# Nanobody mutants against a periplasmic mercury ion-binding protein from Psychromonas

Target sequence: MKKIFIILSLLMMANISLAAEQTVSLNVPTMTCPVCPFTVEKALKGVDGVISADVSFVGKMAKVTFDDQKITAAALTAATKNAGYPSTLKN

Starting nanobody, numbered sequentially along the chain: QVQLVESGGGLVQAGGSLRLSCAASGLTGSFDSAGWFRQAPGKEREFVAAINWDGDTHYADSVKGRFTISRDNSKNTQYLQMNSLKPEDTAVYYCAADKRVTSGSGRFETYWGQGTQVTVSS

Backbone model:
Amino acid sequence: MKKIFIILSLLMMANISLAAEQTVSLNVPTMTCPVCPFTVEKALKGVDGVISADVSFVGKMAKVTFDDQKITAAALTAATKNAGYPSTLKN
Amino acid sequence: QVQLVESGGGLVQAGGSLRLSCAASGLTGSFDSAGWFRQAPGKEREFVAAINWDGDTHYADSVKGRFTISRDNSKNTQYLQMNSLKPEDTAVYYCAADKRVTSGSGRFETYWGQGTQVTVSS
Repeated sequence: MKKIFIILSLLMMANISLAAEQTVSLNVPTMTCPVCPFTVEKALKGVDGVISADVSFVGKMAKVTFDDQKITAAALTAATKNAGYPSTLKN
Repeated sequence: QVQLVESGGGLVQAGGSLRLSCAASGLTGSFDSAGWFRQAPGKEREFVAAINWDGDTHYADSVKGRFTISRDNSKNTQYLQMNSLKPEDTAVYYCAADKRVTSGSGRFETYWGQGTQVTVSS
């Protein structure tokens, strides 16, 4: 009885954790220099709730995974804009 | 070793078309982003087109509506279809690609081809 109850609780927590993450893509056309991706990455990773940020110079793009219970995609575009790299959300 | 090799360049009359190809070798998996840049004599290298891992595309304003980028991940090859060519399109065209480094830092390594000449005569 006690061991079955613990196993059920662990399964519920794992499922909730997986549902909290979202991944979005940002178009960042103003990244015209080879070091620009570092600035964009730093700006995105500085937002509390960002889990990962993959920034491509060739692609002019950032792929961001975040906790959607902490932040929204608007916080991401604000962060890149404040760093000097205005971005737009793409769905 | 990862290598990008361009092909399909040449001489074409204004209003004509060319299709550039860029084949990758020595890569495990696919590039995350692929693109084309060009450099005309006496000018800096400029962005032409890109295609991302999700299929989204970007173009320089000077080529929008005339150029189309695409990729075939099964062949590790990207393509640039160039239509309605103008003498101003004359340049060395370089393919480029980004591959994510496994460090988890969100960093990409950029690879460049050796370039292919495109000459558009009036």

All structures and binding effects described here were computed, and none was measured.

## Binder residues facing target F38 and S56 to V58

For the R107->I mutant, predicted affinity stayed about level with that of the starting design, which served as the template. Arginine and isoleucine at this CDR3 position both rested against target F38, and binder F37 gained a contact with target F57. In this pose the positive charge appeared dispensable, but isoleucine offered no clear advantage, and the mutation was not kept.

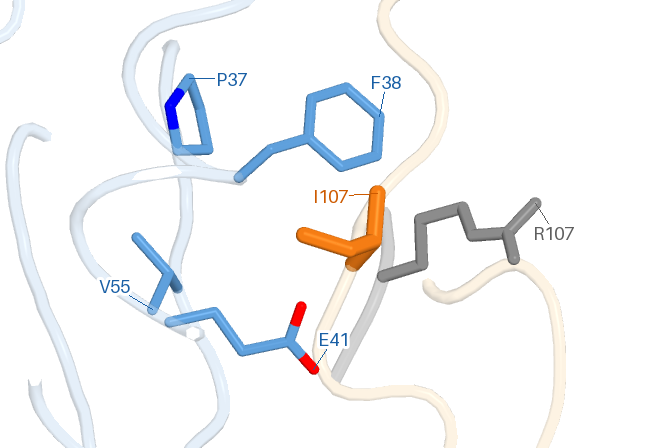
R107->I near target P37, F38, E41 and V55, with the old side chain in gray, the new one in orange and target residues in blue. These views use one predicted model apiece and draw its polar contacts as dashes; the text follows the consensus of the predictions, so the two can differ.

The W53->R mutation in CDR2 shifted predicted binding downward. The tryptophan had lain against target S56, M61 and K63, whereas the mutant could not be placed on the target with confidence. A broad aromatic ring suits the nonpolar parts of methionine and lysine. Arginine probably covered them less well, and would also have brought a positive charge near target K63.

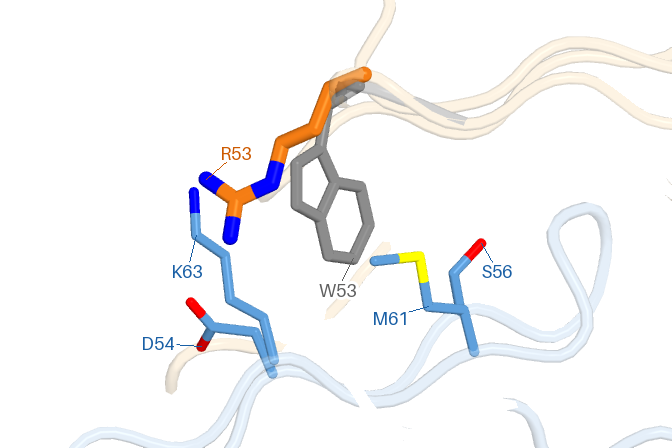
W53->R laid onto the template's pose, with target D54, S56, M61 and K63.

Once D98->Y was in place in CDR3, the binder was predicted to hold the target more loosely. The aspartate had formed hydrogen bonds with target S56 and the backbone of F57 and V58, while also packing against V58. Tyrosine gave no reliable pose, plausibly because its long ring could not reproduce the short reach of the carboxylate.

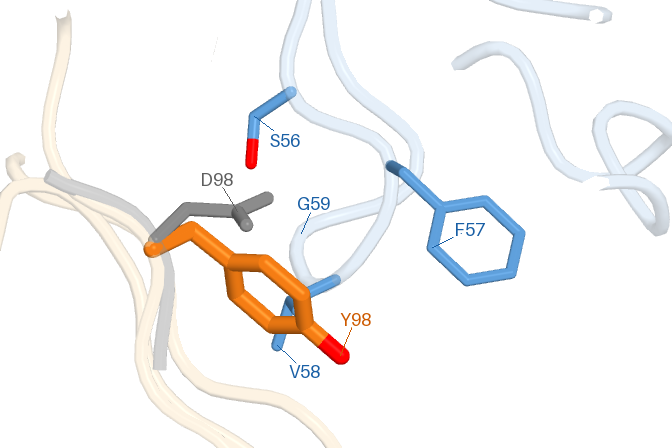
D98->Y superimposed on the template's pose, with target S56, F57, V58 and G59.

With D98->L, the binder was expected to bind less avidly, and its placement was again uncertain. Leucine is much closer to aspartate in size, but its side chain cannot accept hydrogen bonds. Together, the two substitutions suggested that this site needed a compact polar group, despite the hydrophobic target side chains nearby. The template retained D98.

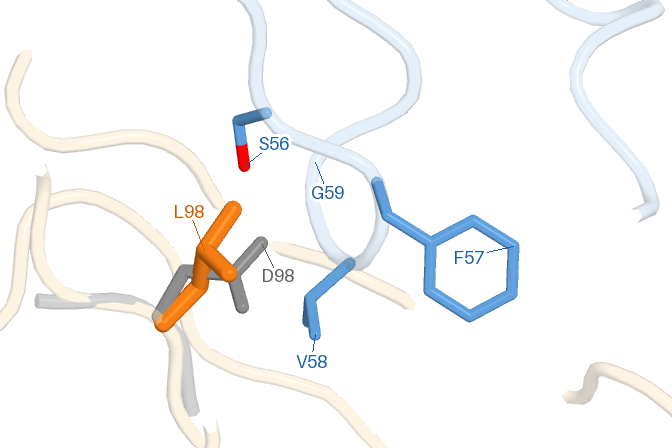
D98->L overlaid on the template's pose, with target S56, F57, V58 and G59.

## CDR2 beside target M61 and K90

Introducing D54->I into the binder greatly increased its predicted affinity, and this mutant became the template. The binder's aspartate had only grazed target S25, M61 and K90. Isoleucine packed against M61 and K90, consistent with a preference for a nonpolar partner beside the methionine and the lysine's aliphatic stem.

The pose also shifted. Binder N52 and W53 gained hydrogen bonds to target N27 and S25, respectively, and binder F37 met target F57. Meanwhile, binder D56 stopped packing against target K90, and binder D98 lost its bonds to the backbone of target F57 and V58. The gain may therefore have reflected the overall reseating as well as the local packing.

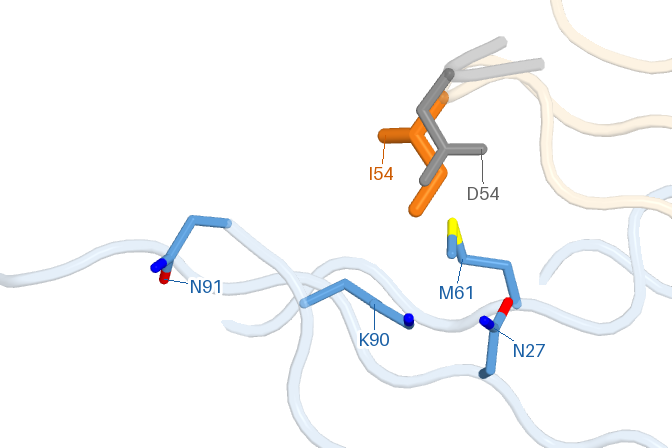
D54->I with the old binder laid onto the new pose, showing target N27, M61, K90 and N91.

## CDR3 along target D54 to S56 and the adjacent helix

For the F108->Y mutant, computed affinity fell relative to the template. Both rings lay against target D54, V55 and S56, so the added hydroxyl brought no new partner. Elsewhere, binder W53 lost its hydrogen bond to target S25 and its packing against A62. The hydroxyl may have disturbed the fit, although the local contacts did not show how, and phenylalanine was retained.

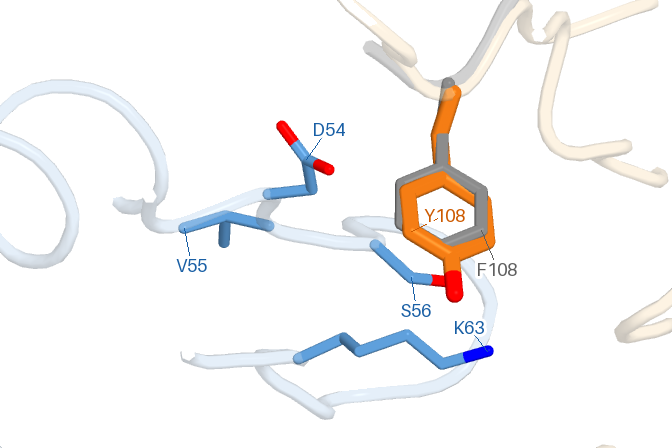
F108->Y beside target D54, V55, S56 and K63.

The R107->I mutation, now made in the template containing I54, moved predicted binding upward and was carried forward. In the shifted pose, the arginine had made only marginal contact with target D54. Isoleucine instead packed against the helix residues P37, F38 and E41 and the strand residue V55, a largely nonpolar surface suited to a branched hydrocarbon.

Binder D98 also packed against target S56 and recovered its bonds to the backbone of F57 and V58, although binder H58 lost contact with target P29. The same mutation had been neutral earlier, so its value apparently depended on the pose that came with D54->I.

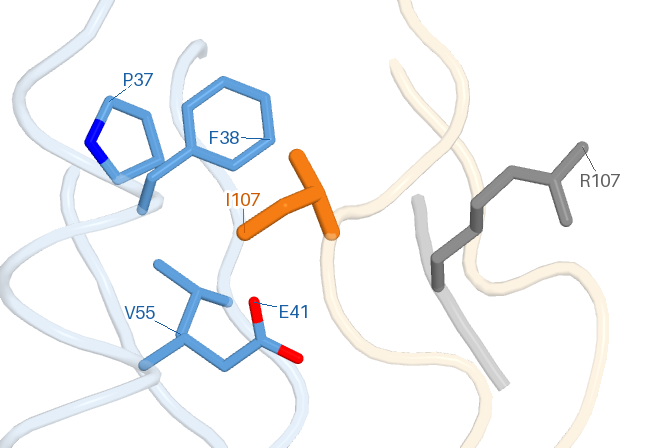
R107->I with the old binder laid onto the new pose, showing target P37, F38, E41 and V55.

Once I107->W was made, the binder was modelled as binding more loosely. Tryptophan gave up the packing against target P37, F38, E41 and V55 and merely brushed D54, much as arginine had. The accompanying changes also reversed: binder D98 lost its S56 packing and backbone bonds, and binder H58 returned to target P29. Hydrophobicity alone thus seemed insufficient, with the site favoring a compact side chain, and I107 was kept.

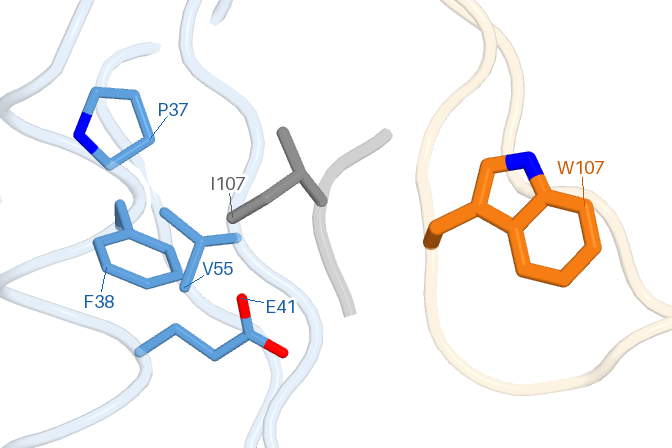
I107->W near target P37, F38, E41 and V55.

With G106->V, the binder was expected to bind far less avidly. The glycine had used its backbone to form hydrogen bonds with target D54 and the backbone of V55, whereas valine kept no stable contact. Binder D98 also lost its packing on target S56 and its bond to the F57 backbone, and binder R100 no longer packed against target D54. A side chain here probably blocked the close approach or the loop conformation that backbone pairing required.

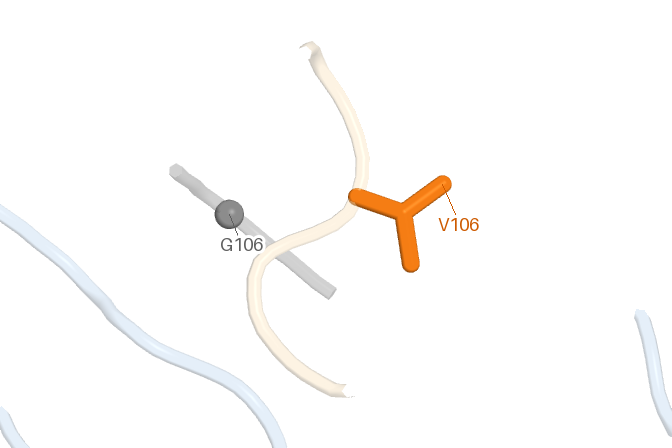
G106->V with the old binder laid onto the new pose, where no target residue is near enough to be drawn.

## CDR1 at target S56 and V58

Introducing S33->D sharply decreased predicted affinity, and serine was retained. Aspartate preserved the serine's hydrogen bond to target S56 and its packing against V58, and additionally reached G59. However, binder W53 and D98 both stopped packing against target S56, and D98 lost its bond to the backbone of target F57. A larger, charged group may have crowded these residues or repelled D98, which engaged the same target serine.

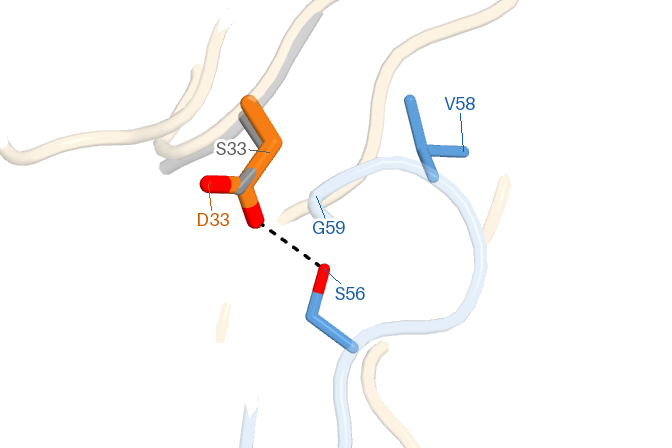
S33->D beside target S56, V58 and G59.

## CDR3 around target S52, D54 and K63

For the S103->G mutant, predicted affinity stayed roughly level, and the template was unchanged. The serine had only skimmed target S52 and D54, and glycine made no persistent contact. Binder W53 lost its bond to target S25 and its packing against A62, while binder R100 moved away from the like charge of target K63. These changes may have offset each other, and the serine itself seemed to contribute little.

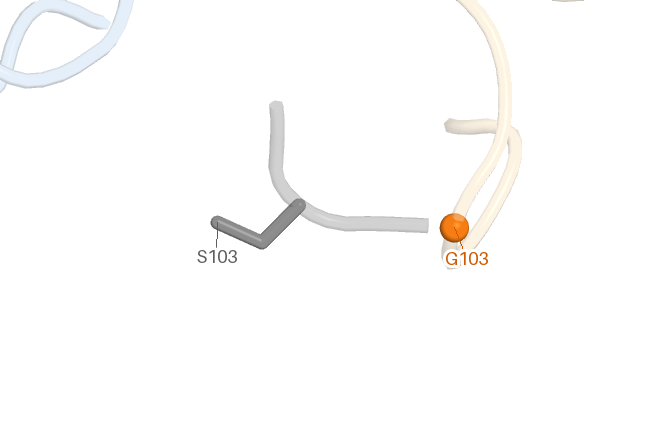
S103->G with the old binder laid onto the new pose, where no target residue lies close enough to be shown.

The S103->Q mutation shifted predicted binding upward and was incorporated into the template. Glutamine formed a hydrogen bond with target S52, which the serine had scarcely reached. Its longer side chain probably bridged a gap that neither serine nor glycine could span, presenting an amide to the target's hydroxyl.

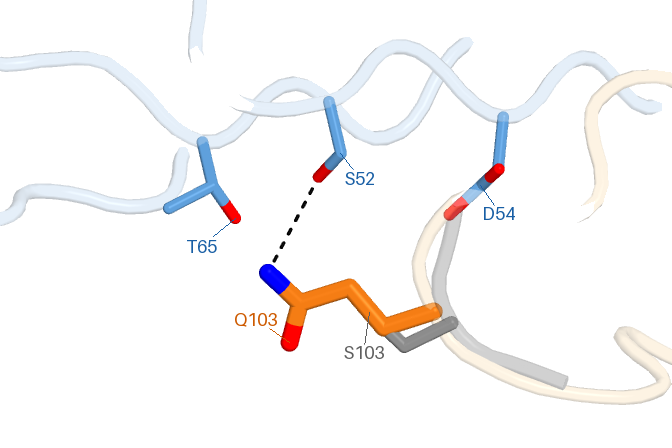
S103->Q near target S52, D54 and T65.

Once R100->S was in place, the binder was predicted to hold the target much more loosely. The arginine had formed a salt bridge with target D54 and packed against D54 and K63, while serine made no lasting contact. The salt bridge and packing apparently outweighed any repulsion from the nearby lysine, and R100 was kept.

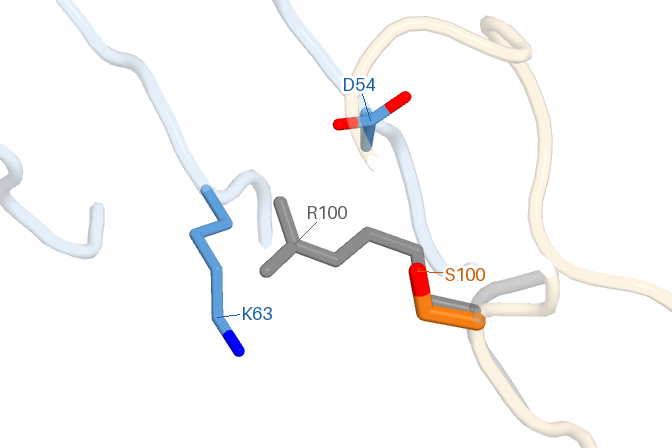
R100->S beside target D54 and K63.

With G106->W, the binder was expected to bind far less avidly, and no dependable pose emerged. The glycine's backbone had bonded to target D54 and V55 at close range. Since both valine and tryptophan were strongly disfavored, the position seemed to depend on glycine's small size or backbone flexibility, and it remained unchanged.

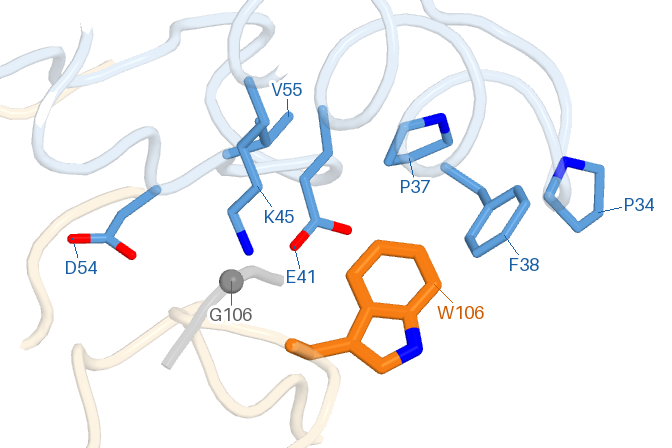
G106->W laid onto the template's pose, with target P34, P37, F38, E41, K45, D54 and V55.

## The binder surface facing target V58

Introducing A96->V at the base of CDR3 greatly decreased computed affinity, and the mutation was not kept. Both residues packed against target V58, but in the mutant binder S33 lost its hydrogen bond to target S56. The extra methyl groups may have pushed the target loop outward, although this limited change in contacts did not fully account for the size of the effect.

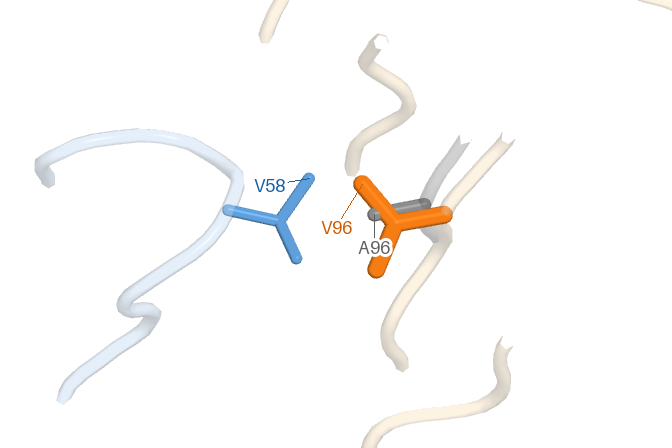
A96->V beside target V58.

For the G35->F mutant, predicted affinity fell steeply, and the complex could not be modelled with confidence. This CDR1 glycine had been only lightly in contact with target V58. As at position 96, added bulk was poorly tolerated, suggesting that the small residue left room for the target's valine. Glycine was retained.

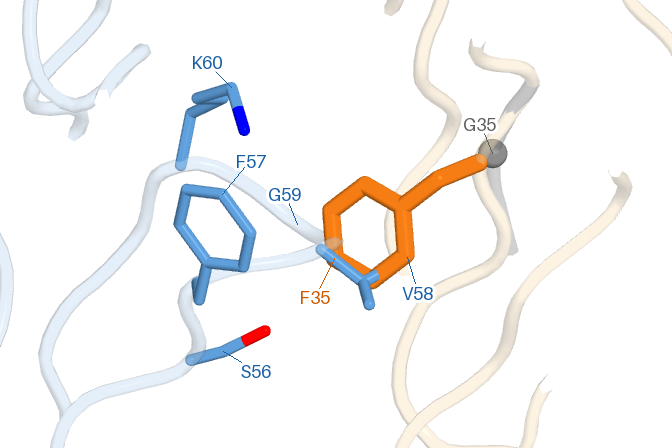
G35->F superimposed on the template's pose, with target S56, F57, V58, G59 and K60.

## The interface as a whole

The best design carried D54->I + S103->Q + R107->I. It was predicted to bind far better than the starting nanobody, and its interface was modelled with confidence.

Final sequence: QVQLVESGGGLVQAGGSLRLSCAASGLTGSFDSAGWFRQAPGKEREFVAAINWIGDTHYADSVKGRFTISRDNSKNTQYLQMNSLKPEDTAVYYCAADKRVTQGSGIFETYWGQGTQVTVSS

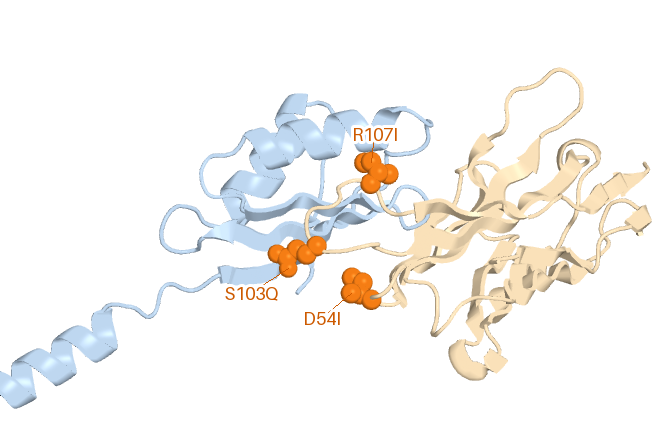
The whole final complex, with the target in pale blue, the binder in pale orange and the side chains that differ from the start as orange spheres.

The predictions favored a binder that fitted closely along target D54 to V58. This stretch called for backbone pairing from binder G106, a positive partner for target D54 from R100, and small polar groups at S33 and D98 to engage target S56. Binder F108 lay along the same stretch and did better without a hydroxyl, while G35 and A96 appeared to leave space for target V58.

On either side, the models favored nonpolar packing: aromatic W53 over target M61 and K63, I54 against target M61 and K90, and, in the resulting pose, compact I107 against the target helix at P37, F38 and E41. A longer polar side chain at binder position 103 added a bond to target S52.

The predictions argued against added bulk at binder positions 35, 96 and 106, a very large side chain at 107, a negative charge at 33, a positive charge at 53, and loss of the charged groups at 98 and 100.